# Designing a minibinder around a phenylalanine in a Belliella Zn-ribbon protein

A phenylalanine sits on a strand of the DUF2116 family Zn-ribbon domain-containing protein from Belliella, within reach of two helices of a 94-residue minibinder. Beside it lie a valine, a glutamate and a tyrosine-bearing loop, and a target helix offers another nonpolar patch. All structures and binding outcomes here came from computational prediction, not measurement.

Target sequence: MIIEKRYCKKCNEPIYGRSDKVFCDDGCRNAYNNIHRKETNDCVVKIYKQLRLNRKILEKIYTGGVGNVRVPRNKMLKLGYNFLYLTNFQVDYKGDQYEYCFDYGYLVLDKDWVLVVKDMFE

Starting binder: DDDADRLSISELVEEFRQEFREFVRELRRSRDRRSRRRILREFRRFQARIVQKLDERIAALNDPDARFFALQLLRQIRKSRRQFLAYLRRLDRQ

Computed backbone of the complex, before any changes:
């Protein structure tokens, strides 16, 4: 019988015993689950999930129009957009401020309006 | 607690984004180089304050993934001075 070597997800040491064992012992399992369940799942999932939702909202608005789309901030809020979450922001040579969630973003027009754009910067 | 530091970081980044837009608007309305240099000094003080507060909050984060995303936004805040200067110089050439 050929037995494949397996490694602990927490400490990366070899595992011996049952084929369904993924941790050295209960200590490593509990530490991994507590750390990753509480902090990694909550933090990374919330941030990434909101960023992807924001991108999906921007994409839907952009593809629903012809070219760039002027839209009220309130409409974006009603769709579930969260302006605290972004992957990038910058000011171009003309003084225009852009804020992005991945490959979609918006130009900030004023406190009530944005212009939804697709990433044109390389 | 990471949740409180994460919220504080998001609020600091939002504060910076809002004020950065106002500083750019002040540059756009400016009429001479002396006022643009004053606006630049005010911007640099503001940016330094936000960077300092962000450094403190990010250092307190325990989650490495939350720290990674916050550091990427801090990097953009640090780069913003170059973008601000570029726009200022464009206005000076007009």
């Amino acid at each position: 019988m050929i037995i494949e070597k397996r490694y602990c997800k927490k400490c990366n040491e070899p595992i011996y015993g049952r084929s369904d064992k993924v941790f050295c012992d209960d200590g490593c399992r509990n530490a991994y689950n507590n750390i990753h369940r509480k902090e990694t799942n909550d933090c990374v999932v919330k941030i990434y999930k909101q960023l992807r939702l924001n991108r999906k909202i921007l994409e839907k608005i952009y593809t629903g129009g012809v070219g760039n789309v002027r839209v009220p901030r309130n409409k974006m809020l009603k769709l579930g957009y969260n302006f605290l979450y972004l992957t990038n922001f910058q000011v171009d040579y003309k003084g225009d401020q852009y804020e992005y969630c991945f490959d979609y973003g918006y130009l900030v027009l004023d406190k009530d309006w944005v212009l939804v754009v697709k990433d044109m910067f390389e | 607690d990471d949740d409180a530091d994460r919220l504080s970081i998001s609020e600091l980044v939002e504060e910076f984004r809002q004020e950065f837009r106002e500083f750019v608007r002040e540059l756009r309305r400016s009429r001479d180089r002396r006022s643009r240099r004053r606006i630049l000094r005010e911007f640099r003080r503001f940016q330094a304050r936000i960077v300092q507060k962000l450094d403190e909050r990010i250092a307190a984060l325990n989650d490495p993934d939350a720290r990674f995303f916050a550091l990427q936004l801090l990097r953009q805040i640090r780069k913003s001075r170059r973008q601000f200067l570029a726009y200022l110089r464009r206005l000076d050439r007009q």

That phenylalanine is the target's Phe89, which the binder's first and third helices met in the starting model. Each candidate carried substitutions in the binder and was compared with the running best, replacing it only if it ranked higher.

## The target's Tyr93 loop

The first candidate combined Ile77Val, Tyr87Phe and Arg90Tyr, all in helix 3, and was predicted to bind more tightly, becoming the running best. Val77 still met the target's Phe89. Phe87 added target Tyr93 to its contacts with Lys94 and Gly95, while Tyr90 reached Lys94 as well as Tyr93. Broader aromatic coverage of this loop may have helped, although binder Arg17 lost a hydrogen bond to target Tyr106.

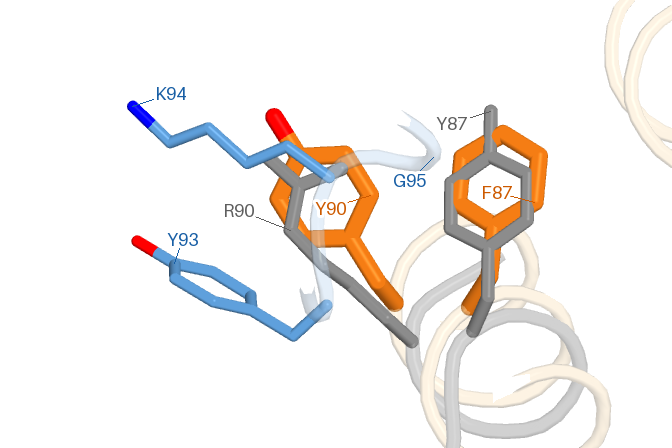
Tyr87Phe and Arg90Tyr beside target Tyr93, Lys94 and Gly95, with old side chains gray, new ones orange and target residues blue. Only one of the repeated predictions is pictured each time, with dashes for its possible hydrogen bonds; the description keeps to bonds found in a majority of the models.

## Helix 1 and the target's strands

Arg17Met in helix 1 and Phe69Tyr in helix 3 together ranked lower. Arg17 had formed a salt bridge with the target's Glu99 and a hydrogen bond to the Phe83 backbone, and methionine's uncharged side chain could supply neither. Tyr69 gained a hydrogen bond to the backbone of target Leu86, but the binder shifted position, making the causes hard to separate.

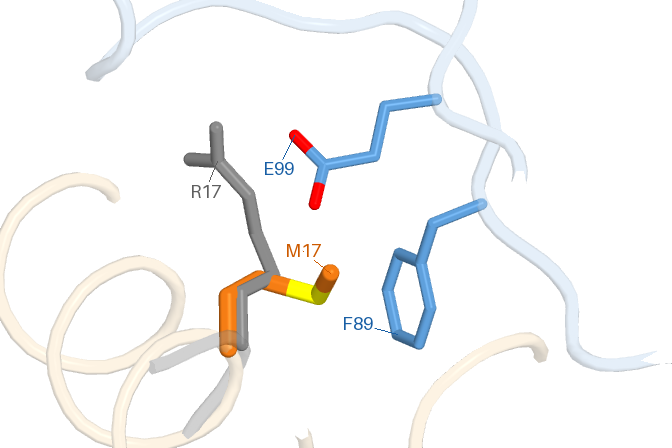
Arg17Met near target Phe89 and Glu99, with the old binder superimposed on the new pose.

With Arg28Tyr in helix 1 and Asp63Asn in a loop, the binder ranked far lower. The model could not place it reliably, so its contacts were unknown. Arg28 had hydrogen-bonded to the backbone of target Lys94 and Gly95, a job suited to its long, flexible side chain, while Asp63 had rested against target Thr40 and Val44.

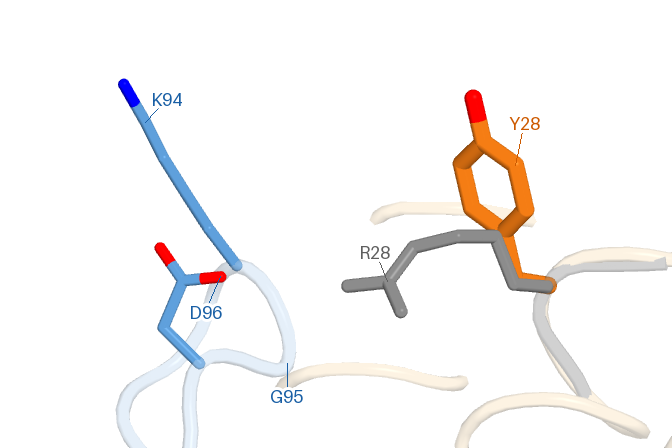
Arg28Tyr near target Lys94, Gly95 and Asp96, with the variant overlaid on the earlier pose.

Glu11Gln, Phe20Leu and Asp63Asn were expected to enhance affinity and were carried forward. In helix 1, Phe20 had touched only the target's Val91, whereas Leu20 also reached Phe89 and Gln97, perhaps fitting the strand surface better. Position 11 had no consistent contact either way, and Asn63 only grazed the target helix. Its acceptance here pointed to Arg28Tyr as the likelier cause of the previous drop.

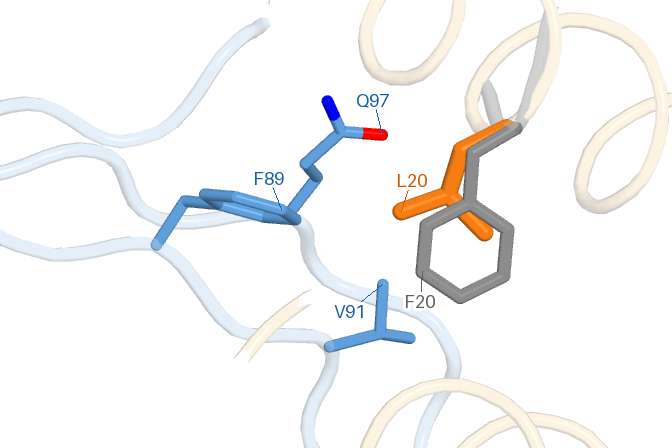
Phe20Leu against target Phe89, Val91 and Gln97.

The candidate carrying Glu14Lys, Phe16Val and Leu73Phe fell far lower in the ranking and had no dependable binding orientation. In the running best, Glu14 lay against target Leu84, Phe16 against Phe89, and Leu73 of helix 3 against Leu86 and Phe89. The charge reversal, the smaller side chain or the added ring could each have been responsible.

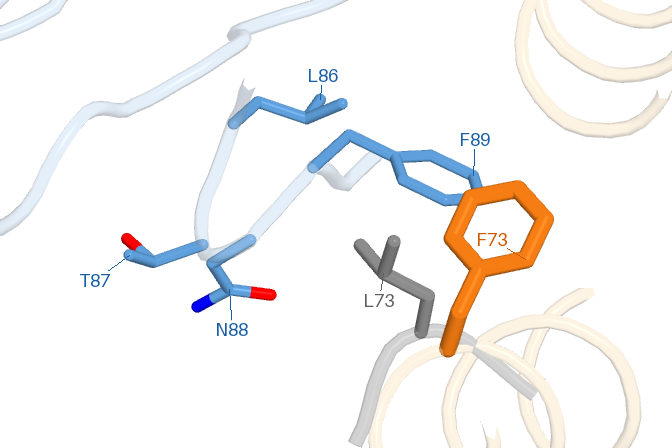
Leu73Phe beside target Leu86, Thr87, Asn88 and Phe89, with the variant overlaid on the earlier pose.

Val24Gly and Leu73Gly left predicted affinity about the same. Position 24 lost its contacts with target Val91 and Gly95, and position 73 those with Leu86 and Phe89. Meanwhile, binder Gln76 traded its hydrogen bond to target Asn88 for bonds to the Thr87 and Phe89 backbone, possibly compensating. Neither deleted side chain appeared essential.

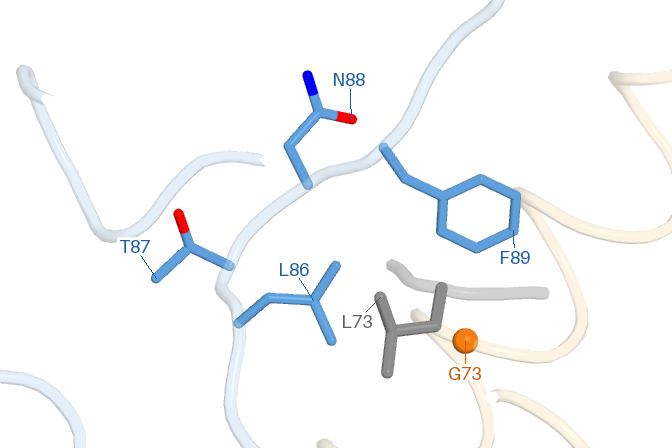
Leu73Gly beside target Leu86, Thr87, Asn88 and Phe89.

Arg17Lys with Phe87Tyr was predicted to bind much more weakly. Lys17 kept the salt bridge to the target's Glu99 but lost the hydrogen bonds to Phe83 and Gln97, while Tyr87 touched the same residues as Phe87. This suggested that position 17 needed more than positive charge: arginine's broad guanidinium group can serve several partners at once.

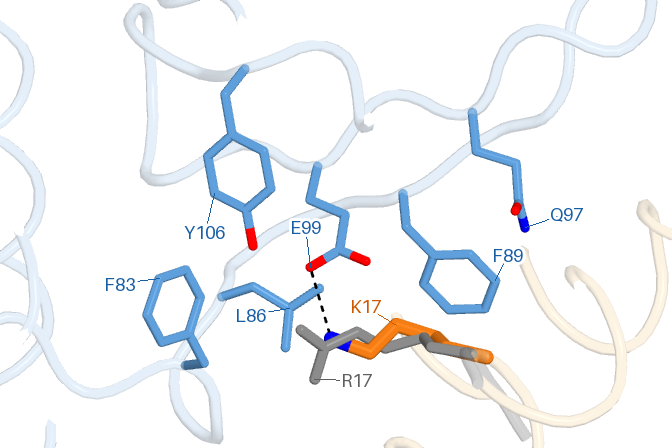
Arg17Lys among target Phe83, Leu86, Phe89, Gln97, Glu99 and Tyr106.

## Contacts along the Phe89 strand

Ala66Val and Gln76Asn, both in helix 3, ranked higher and joined the running best. Gln76 had hydrogen-bonded to the target's Asn88. The shorter Asn76 bonded to the Phe89 backbone instead, while staying against both residues. A small amide is a natural partner for a strand's backbone and may explain the gain, since Val66, like alanine, only brushed the target helix.

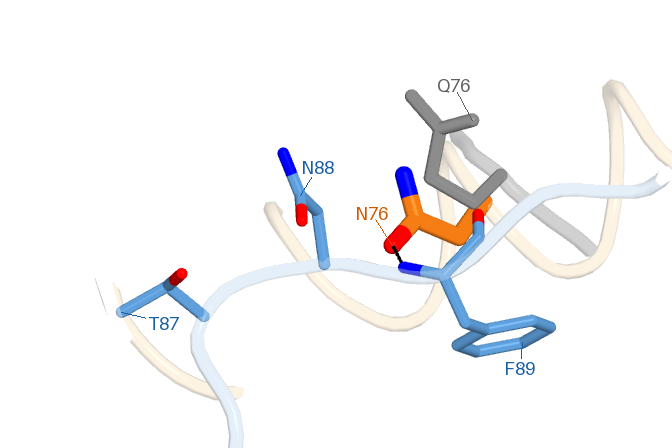
Gln76Asn alongside target Thr87, Asn88 and Phe89.

Asp65Leu, Gln83Glu and Ala86Arg, also in helix 3, made little difference to the ranking. Leu65 met the target's Val44 as aspartate had, and Glu83 preserved the hydrogen bond to the Val91 backbone. Arg86 leaned more fully on target Tyr93 than alanine did, without evident benefit.

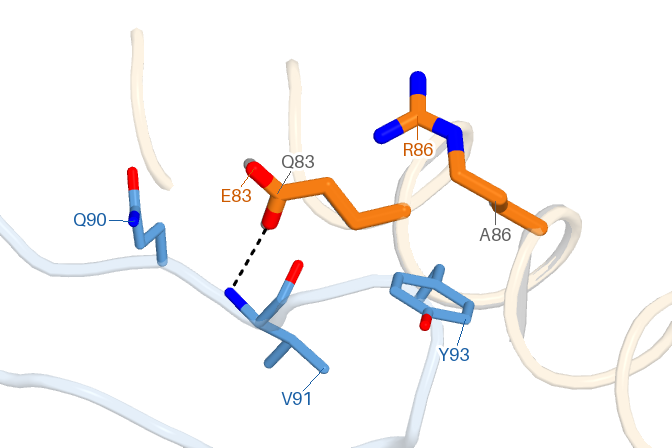
Gln83Glu and Ala86Arg near target Gln90, Val91 and Tyr93.

A candidate with Asn76Phe, Val77Leu and Phe87Leu ranked far lower, and its placement on the target was uncertain. Phenylalanine's side chain could not reproduce Asn76's hydrogen bond to the strand. The other substitutions added bulk beside target Phe89 and removed a ring from the Tyr93 loop, so blame could not be assigned.

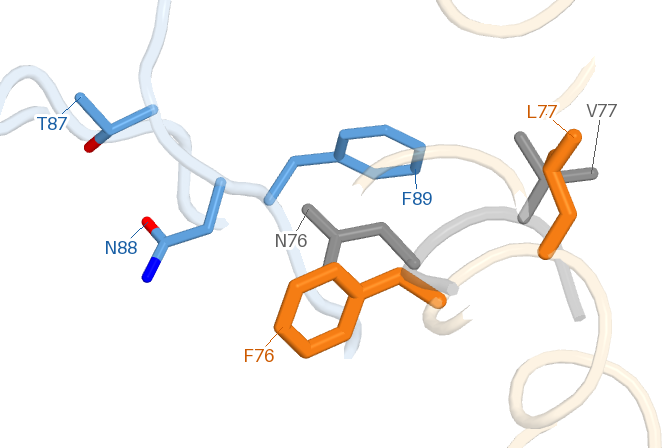
Asn76Phe and Val77Leu near target Thr87, Asn88 and Phe89, with the variant overlaid on the earlier pose.

Pairing Arg17Met with Leu20Phe was expected to reduce affinity sharply. Met17 stayed against target Leu86, Phe89 and Glu99 but lost the salt bridge and hydrogen bonds, and Phe20 retained only Val91. Binder Arg21 also lost its backbone hydrogen bond to target Gln97 and approached the like-charged target Arg73. Once again, nonpolar contact seemed a poor replacement for Arg17's polar network.

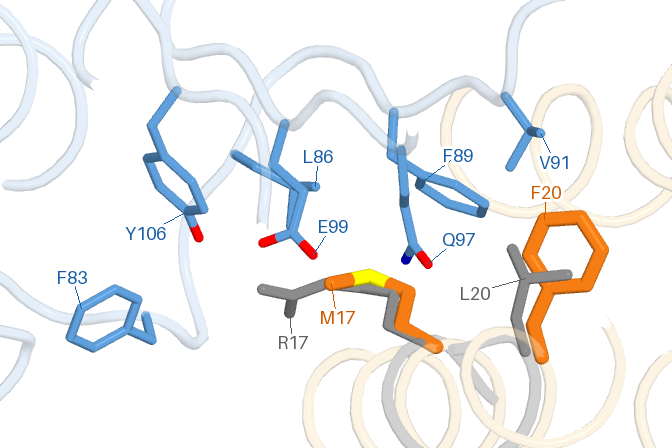
Arg17Met and Leu20Phe among target Phe83, Leu86, Phe89, Val91, Gln97, Glu99 and Tyr106.

Predicted affinity held roughly steady with Leu20Gln and Val66Ala. Gln20 gave up the target's Phe89 but kept Val91 and hydrogen-bonded to Gln97, so a polar contact may have offset a nonpolar one. Ala66 barely reached the target, much like valine, suggesting that Asn76 had contributed more to their earlier joint gain.

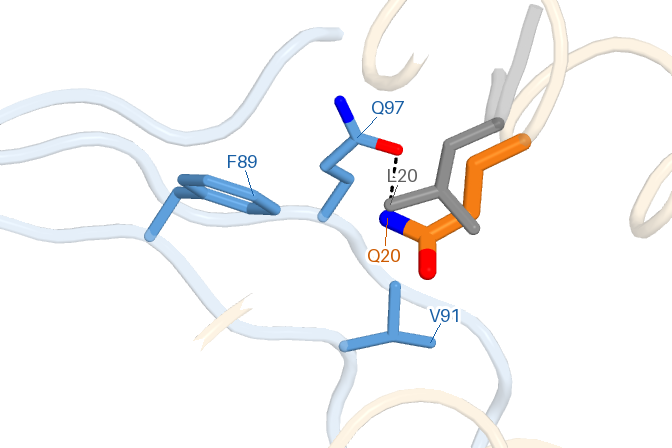
Leu20Gln beside target Phe89, Val91 and Gln97.

## The target helix and neighboring residues

Arg6Phe and Val24Leu, both in helix 1, were predicted to tighten binding and were kept. Phe6 lost arginine's hydrogen bond to target Tyr85 but still lay against Ile47 and Tyr85, plausible neighbors for a nonpolar ring. Leu24 held target Val91 and let go of Gly95. Binder Val66 and Phe69 also gained contacts with the target helix, so the benefit may have been partly indirect.

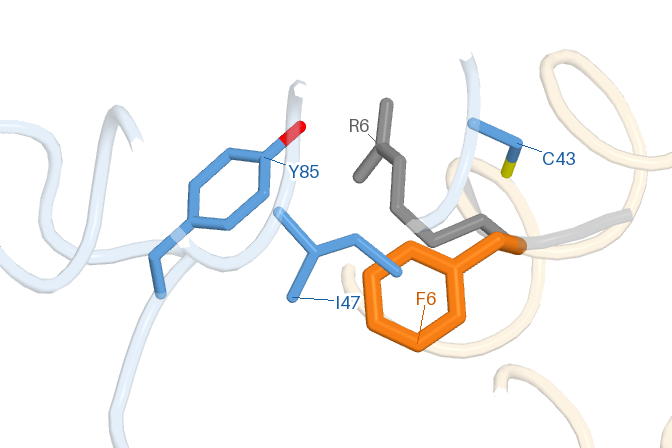
Arg6Phe near target Cys43, Ile47 and Tyr85.

Val66Met and Val77Trp produced a candidate that ranked far lower. Met66 reached the target's Thr40 but lost Ile47, and Trp77 touched only Phe89, as valine had. Near the binder's N terminus, Asp2 lost target Cys43, Asp3 its salt bridge to Lys46, and Phe6 its contact with Tyr85. The added bulk may have pried that end away.

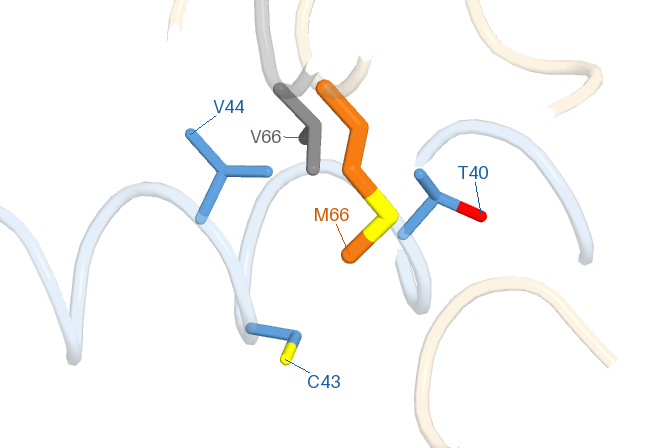
Val66Met near target Thr40, Cys43 and Val44, with the old binder superimposed on the new pose.

Weaker binding was predicted for Leu73Tyr with Gln83Ile. Tyr73 stayed against the target's Leu86 and added a hydrogen bond to its backbone. Ile83 lost glutamine's hydrogen bond to the Val91 backbone and exchanged contact with Gln90 for Asp92. Either the missing bond or crowding by tyrosine could have mattered, and binder Leu20 also slipped off target Phe89.

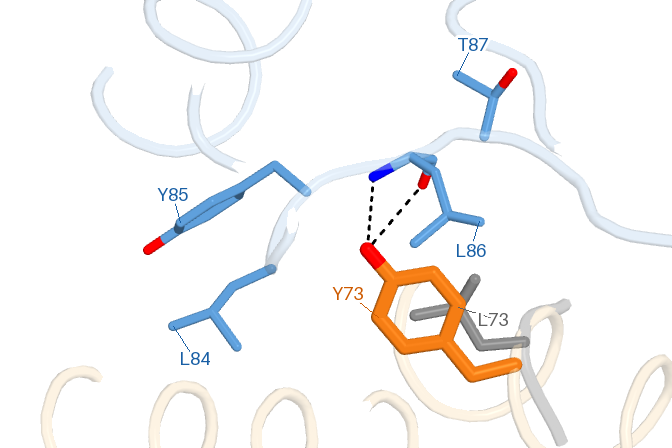
Leu73Tyr beside target Leu84, Tyr85, Leu86 and Thr87.

Asp65Tyr and Phe69His ranked about level with the running best. Tyr65 simply maintained the contact with target Val44. Where Phe69 had pressed against target Ile47, Leu51 and Thr87, His69 made only glancing contacts. The contacts did not explain why this looser fit cost so little.

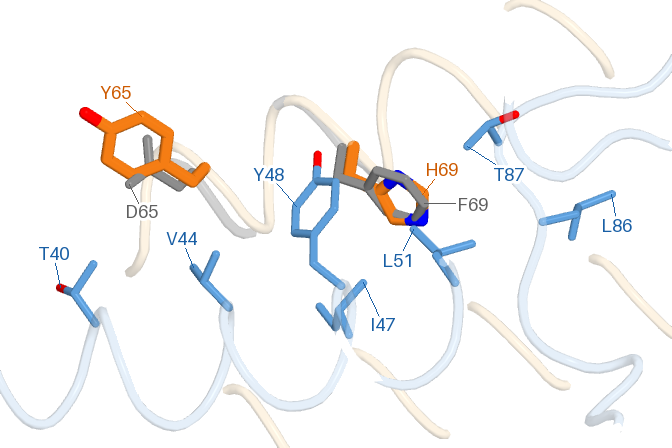
Phe69His and Asp65Tyr near target Thr40, Val44, Ile47, Tyr48, Leu51, Leu86 and Thr87.

## What this target wants from a binder

The best design overall carried Arg6Phe, Glu11Gln, Phe20Leu, Val24Leu, Asp63Asn, Ala66Val, Gln76Asn, Ile77Val, Tyr87Phe and Arg90Tyr. It ranked far higher than the start, with a confidently modelled interface.

Final binder: DDDADFLSISQLVEEFRQELREFLRELRRSRDRRSRRRILREFRRFQARIVQKLDERIAALNNPDVRFFALQLLRNVRKSRRQFLAFLRYLDRQ

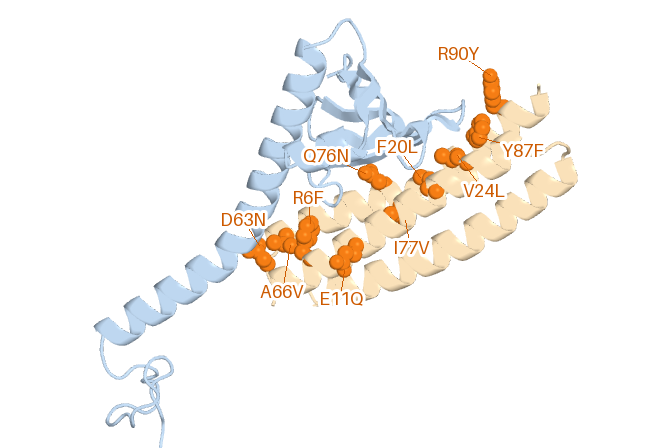
The final complex, with the target pale blue, the binder pale orange and side chains that differ from the start as orange spheres.

The predictions favored nonpolar cover over the target's strands, anchored by well-placed polar groups. The clearest preference was for arginine at binder position 17, linking target Glu99 to the Phe83 backbone: every candidate that replaced it ranked lower. Binder Arg28, Asn76 and Gln83 also hydrogen-bonded to the target's backbone, and candidates that put aromatic or aliphatic side chains there fared worse.

Around target Phe89 and Val91, the favored binder combination was Phe16, Leu20, Leu24 and Val77, though glutamine was tolerated at 20. Aromatic rings at binder positions 87 and 90 suited the Tyr93 loop, while Phe6, Val66 and Phe69 covered the target helix around Ile47. Position 65 accepted varied side chains.

Because substitutions came in groups, these preferences remain inferences. On that basis, the predictions argued against giving up the polar anchors, adding large rings at binder positions 73, 76 or 77, or enlarging 66 and 77 together.